A minibinder against the molybdopterin synthase catalytic subunit

Let's begin with the surface the binder covers. It is assembled from helices, loops and strands, and it offers a patch of aromatic and other nonpolar side chains with charged residues around it. It belongs to the molybdopterin synthase catalytic subunit from Alphaproteobacteria, an enzyme of molybdenum cofactor synthesis.

Here is the target: MADPFDVRLSCEPLDPIAEMARFSLPSSQGAEDGAIASFVGICRGGAHDGERLVALVLEIYRGMTLRSMEEIVATARERFAIGRACVVHRHGRILPGEPIVLVAVAAAHRRAAISAMDYIMDRLKSDAVFWKREETALGSRWIEPTDTDYSDKARW

And here is our starting minibinder, 94 residues long: SAAETLLRLTGQKEKALKIVDFFEELYKKHGFGGPEELNAPEFLARSKEFIDRLVEQSQKLKDSVPEPSPEIDELLARAIDLQERFNAYLARLQ

Computed backbone of the complex, before any changes:
């Protein structure tokens, strides 16, 4: 088994089903897993300005963005009793309906798996270093994390 | 609410500090031209976009706080310094 904490950026469309199939395969590290929790974020069809979304564009700076994601997962490892995780985040031009992110967490117990997955997602939405813009028929606009995103982070 | 505003401002400050730290570290190690293995024109263009947005975001943060904050003032000063030095480097390449 490769690194049990797999954190990646992808410019190619995600295949969450294939990722979960690989994550669920038995391994020596997975022998103690009693739970797997996962989340798939999907690009919605509505823009923040109320227009129909043509594309969501996520700009990254690979070394910086990846390090911010790795820090989030490292903190999750410290806070929760988890054995494995997979975080794959899409970047570039993303169309409505396409997966943006997969977070999968395996742990001995349900509560830890679910809590860590939820924590990682809250942290990604506010703390991961992405520059996001929405493209619509009216043009392009940059978007920032919402007050709700920061409030969700503060739960932890 | 006031509590929600404080959380947002704190999160924005923390993210901006990470970005400033990253670029300062990167340029100390590799210079403004960046790591040799990266495509230099793409690296320079992306770096300029990120630094320009960092300054813009840091200025908005300063404008959003109700009282002067030495930490935010220093953050903005560091961001502007990066921008000025990077732009001077780009000008020298012409």
């Amino acid at each position: 088994m490769a690194d049990p904490f797999d954190v990646r950026l992808s410019c190619e469309p995600l295949d969450p089903i294939a990722e979960m199939a690989r994550f669920s395969l038995p391994s020596s590290q997975g022998a103690e897993d009693g739970a797997i929790a996962s989340f798939v974020g999907i690009c919605r069809g509505g823009a923040h300005d109320g227009e129909r979304l043509v594309a969501l564009v996520l700009e990254i700076y690979r070394g910086m963005t990846l390090r911010s994601m790795e820090e989030i997962v490292a903190t999750a490892r410290e806070r929760f009793a988890i054995g494995r995780a997979c975080v794959v985040h899409r970047h570039g031009r993303i169309l409505p309906g396409e997966p943006i992110v997969l977070v999968a967490v395996a742990a001995a117990h349900r509560r830890a798996a679910i809590s860590a997955m939820d924590y990682i997602m809250d942290r990604l939405k506010s703390d991961a270093v992405f520059w996001k813009r929405e493209e619509t028929a009216l043009g392009s606009r940059w978007i920032e994390p919402t007050d709700t995103d920061y409030s969700d982070k503060a739960r932890w | 609410s006031a509590a929600e505003t404080l959380l947002r401002l704190t999160g924005q400050k923390e993210k901006a500090l990470k970005i400033v730290d990253f670029f300062e570290e990167l340029y100390k190690k590799h210079g403004f031209g960046g790591p040799e293995e990266l495509n230099a024109p793409e690296f320079l263009a992306r770096s300029k976009e990120f630094i320009d947005r960092l300054v813009e975001q840091s200025q908005k943060l300063k404008d959003s706080v109700p009282e002067p904050s030495p930490e935010i003032d220093e953050l903005l000063a560091r961001a502007i310094d990066l921008q000025e030095r990077f732009n001077a480097y780009l000008a020298r390449l012409q």

None of these binders has been made or tested; structures and binding effects alike are computed.

In the starting model, the binder's first helix lays I19, F22 and F23 against the target's M64 and its neighbours, while the binder's R8, E14 and E25 form salt bridges with the target's D147, K153 and R67. From the second helix, F43 and F50 both reach the target's Y61. Each variant makes one mutation in the best design so far.

1. The L7Y variant is built from the starting design, and it is predicted to be neither a stronger nor a weaker binder. Leucine at this first-helix position rests against the target's A154, and tyrosine does the same. The ring and hydroxyl seem to find nothing more to do there, so we keep leucine.

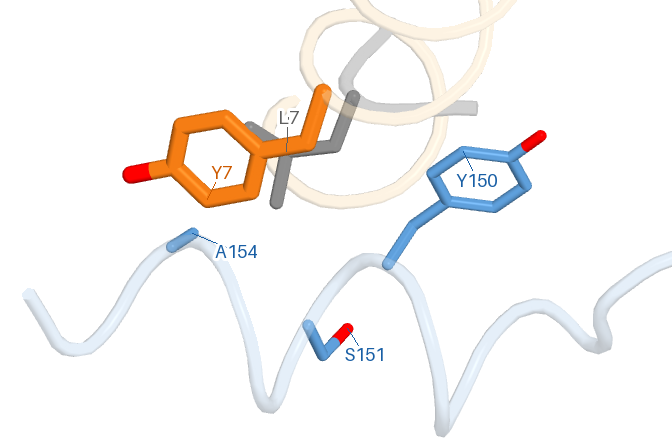
L7Y beside the target's Y150, S151 and A154, with the old side chain gray, the new one orange and target residues blue. These views use one predicted model apiece and draw its polar contacts as dashes; only those that persist from model to model count as bonds in the text.

2. According to the prediction, the F22Y variant binds better than the starting design. Either ring, projecting from the first helix, lies against the target's Y61, G63, M64 and R67, so the local contacts don't explain the gain. Elsewhere, the binder's S47 comes to rest on Y61, which may reflect a snugger fit. We carry F22Y forward.

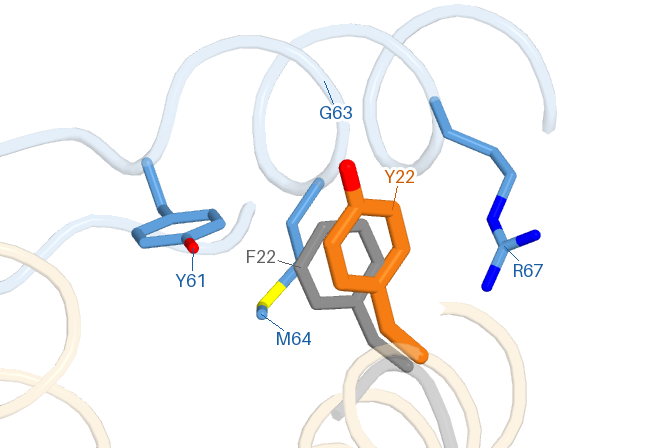
F22Y with the target's Y61, G63, M64 and R67.

3. On this prediction, F23W would make binding weaker. We are one residue along the same helix, and tryptophan meets the target's Y61 and M64 just as phenylalanine does. The binder's Y22 gains a hydrogen bond to the M64 backbone, but on the second helix R46 leaves Y61 and R53 loses a salt bridge with the target's E144. Perhaps the larger ring disturbs how that helix sits. Phenylalanine stays.

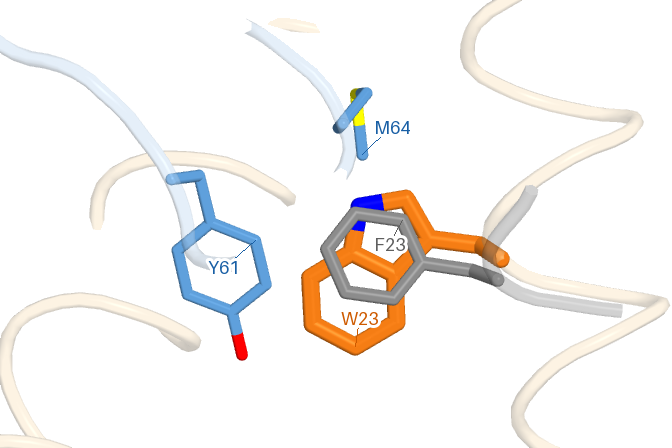
F23W with the target's Y61 and M64.

4. Carrying F50N, the binder is expected to attach less firmly. Phenylalanine here, on the second helix, spreads across the target's E59, I60, Y61 and W131. Asparagine keeps only W131, to which it also makes a hydrogen bond, and the binder's Q57 loses touch with that tryptophan. A small amide is probably a poor exchange for a broad nonpolar face, and we keep F50.

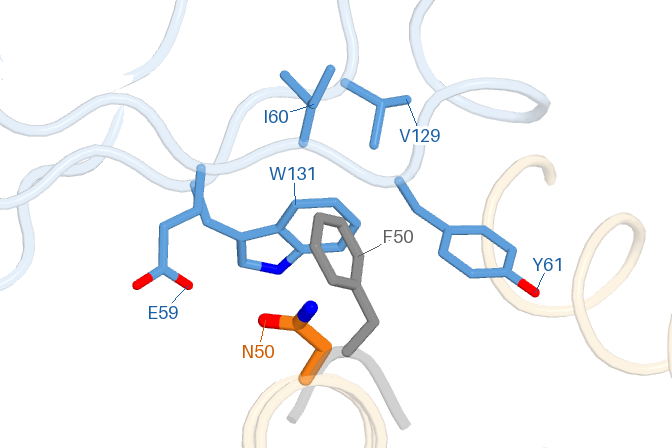
F50N with the target's E59, I60, Y61, V129 and W131.

5. With S47A, the binder is predicted to bind far better than the best design so far. Serine, on the second helix, sits against the target's Y61 and hydrogen-bonds to it, whereas alanine only grazes the target's W131. So why the gain? Look at the binder's loop: the E37 backbone now hydrogen-bonds to Y61, and A40 settles against it. Removing the hydroxyl plausibly frees Y61 for a better arrangement, even though the binder's R46 gives up its salt bridge with the target's E59. S47A joins F22Y.

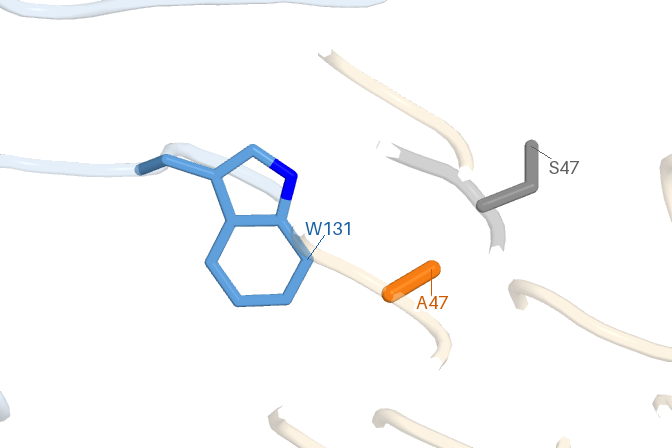
S47A with the target's W131, the old binder laid onto the new pose.

6. Now the mutant F23L: predicted binding is preserved. Leucine reaches the target's Y61 and M64, as the ring does, which suggests that position 23 needs a well-fitting nonpolar group and can do without aromaticity. The binder's F43 gains a backbone hydrogen bond to the target's W131, and R53 a salt bridge to the target's E144, with no clear net benefit. F23 remains.

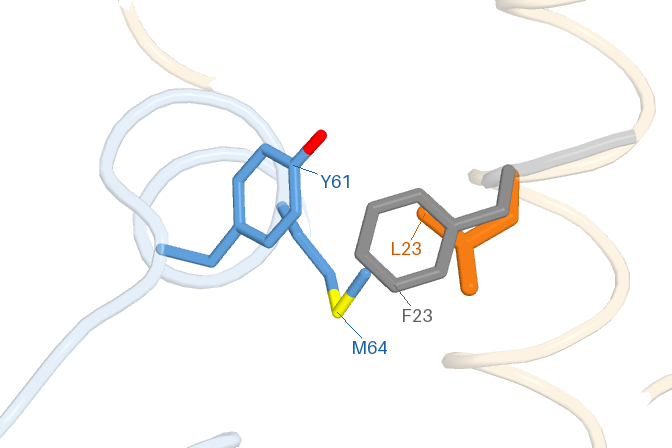
F23L with the target's Y61 and M64.

7. The A47Y variant is built from the best design so far, and in the model it is by far the weaker binder. Where alanine hardly meets the target, tyrosine leans on the target's Y61. The binder's E37 and A40 lose their hold on Y61, and its R46 pairs with the target's E59 again. Notice how much this resembles the serine version. Both side chains appear to compete with the loop for Y61, so we stay with alanine.

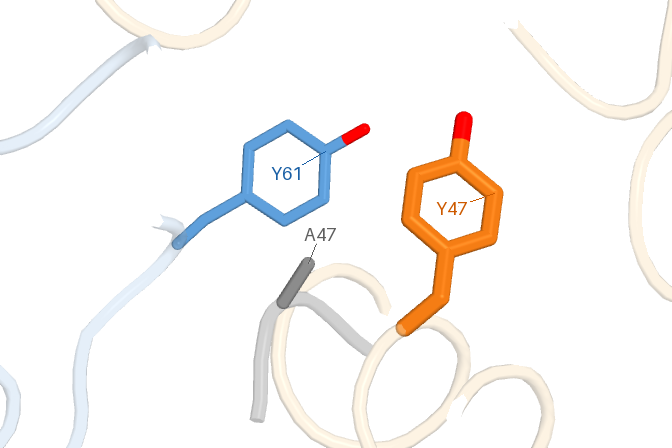
A47Y with the target's Y61, the old binder laid onto the new pose.

8. According to the prediction, the F32P variant binds much like the best design so far. This position lies in a binder loop, and neither residue has any lasting contact with the target. Proline restricts the backbone, but the loop apparently accommodates it. The mutation is not carried forward.

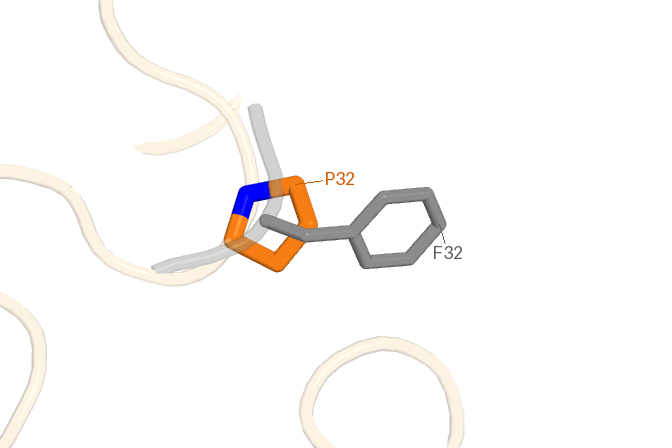
F32P, with no target residue close enough to be drawn.

9. On this prediction, D21E would leave binding about the same. From the first helix, aspartate only brushes the target's R67. You might expect the longer glutamate to reach that positive charge and form a salt bridge, but its contact is just as marginal. We keep D21.

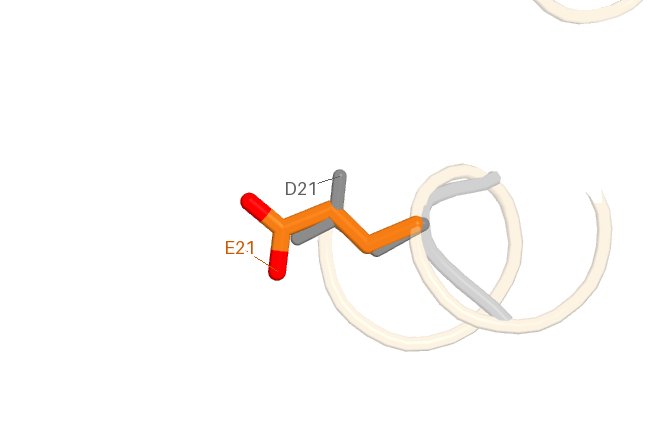
D21E, with no target residue near enough to show.

10. Carrying F23M, the binder is expected to hold the target less firmly. Methionine retains the target's M64 but loses Y61, and the binder's K15 lets go of the target's S126 backbone and D127. Compare leucine, which keeps Y61 and is tolerated. Being nonpolar seems insufficient here unless the shape also fits, and phenylalanine stays.

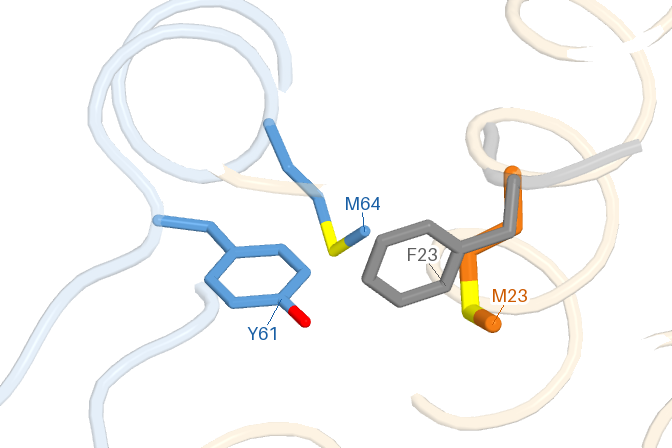
F23M with the target's Y61 and M64.

11. With F23A, the binder is predicted to bind far worse than the best design so far. Phenylalanine spans the target's Y61 and M64, while alanine scarcely reaches M64. The neighbouring Y22 also comes off Y61, and the binder's K15 loses its hydrogen bond to the target's S126. A methyl group probably leaves a gap that loosens the surrounding interface, so we set this variant aside.

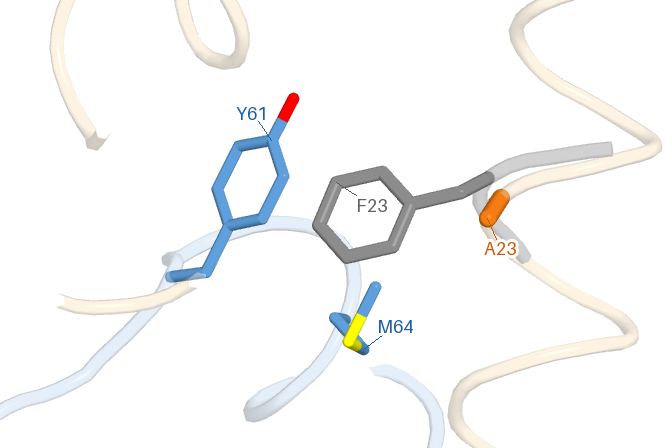
F23A with the target's Y61 and M64.

12. Now the mutant Y22D: computed binding is greatly diminished. Tyrosine covers the target's Y61, G63, M64 and R67. Aspartate keeps M64 and forms a salt bridge with R67, but it gives up Y61 and G63, and the binder's E25 loses its own bridge to R67. We seem to have traded one ion pair for another and paid with the ring. Y22 stays.

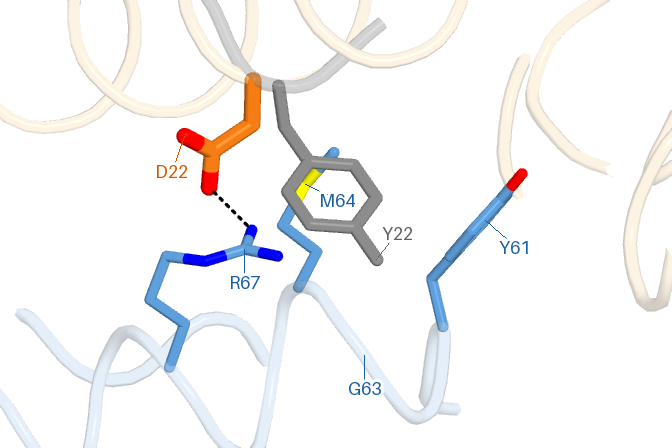
Y22D with the target's Y61, G63, M64 and R67.

13. The E37D variant is built from the best design so far, and its modelled binding is neither stronger nor weaker. Glutamate in this loop lies against the target's Y61 and hydrogen-bonds to it through the backbone; the shorter aspartate only skims it. That should make us cautious about crediting this one hydrogen bond for the effect of S47A. We keep E37.

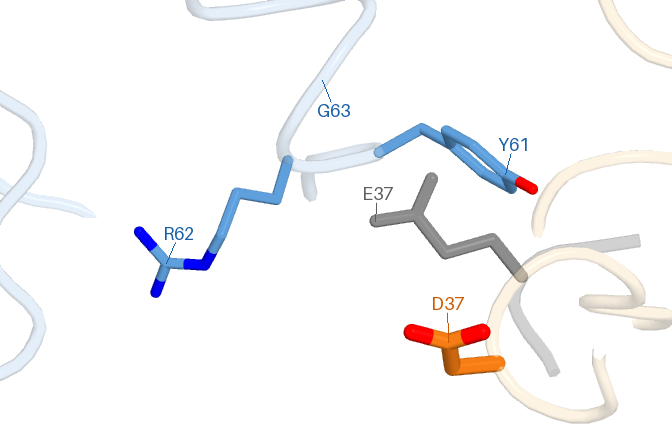
E37D with the target's Y61, R62 and G63.

14. According to the prediction, the K15N variant binds worse than the best design so far. Lysine, on the first helix, lies along the target's D127 and hydrogen-bonds to the S126 backbone. Asparagine keeps the S126 bond and adds one to the target's Y150, but it loses D127. The pose shifts, and the binder's E37 and A40 part from the target's Y61. The shorter side chain may satisfy its partners at the loop's expense. Lysine remains.

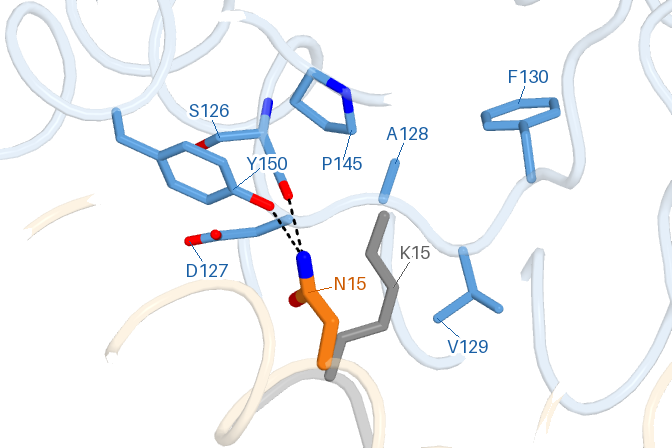
K15N with target residues including S126, D127, A128 and Y150.

15. On this prediction, Y22R would make binding much weaker. Arginine still touches the target's M64 and R67, but it lacks tyrosine's contacts with Y61 and G63, and it brings a positive charge close to R67. Repulsion may contribute, though the oppositely charged aspartate also fares badly, which points to the missing ring as the shared cause. We keep tyrosine.

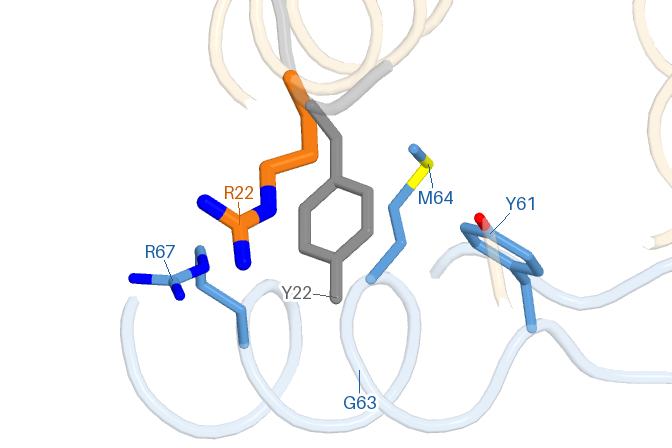
Y22R with the target's Y61, G63, M64 and R67.

The best design overall, then, carries F22Y and S47A. Its interface is modelled with confidence, and it is predicted to bind far better than the start.

Here is its sequence: SAAETLLRLTGQKEKALKIVDYFEELYKKHGFGGPEELNAPEFLARAKEFIDRLVEQSQKLKDSVPEPSPEIDELLARAIDLQERFNAYLARLQ

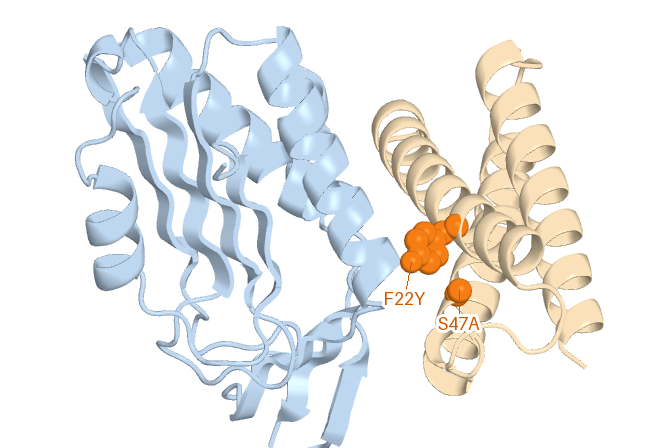
The whole final complex, with the target pale blue, the binder pale orange and the side chains that differ from the start, Y22 and A47, as orange spheres.

So what does this target want? The predictions favor close nonpolar cover over its Y61, M64 and W131. On the binder's first helix, that means an aromatic ring at 22, with tyrosine ahead of phenylalanine, and either phenylalanine or leucine at 23. On the second helix, they favor phenylalanine over asparagine at 50 and a small alanine at 47, which appears to let the binder's loop close around the target's Y61. The binder's I19 and F43 also cover this patch in the model, though no variant probes them.

Around the edge, the predictions prefer lysine to asparagine at binder position 15, and the salt bridges from R8, E14 and E25 are still there in the final model. The mutations tried at 7, 21, 32 and 37 make little predicted difference. What the predictions tell us to avoid is aspartate or arginine at 22, tryptophan, methionine or especially alanine at 23, and serine or tyrosine at 47. And on this surface, they favor keeping a well-seated ring over trading it for a new hydrogen bond or salt bridge.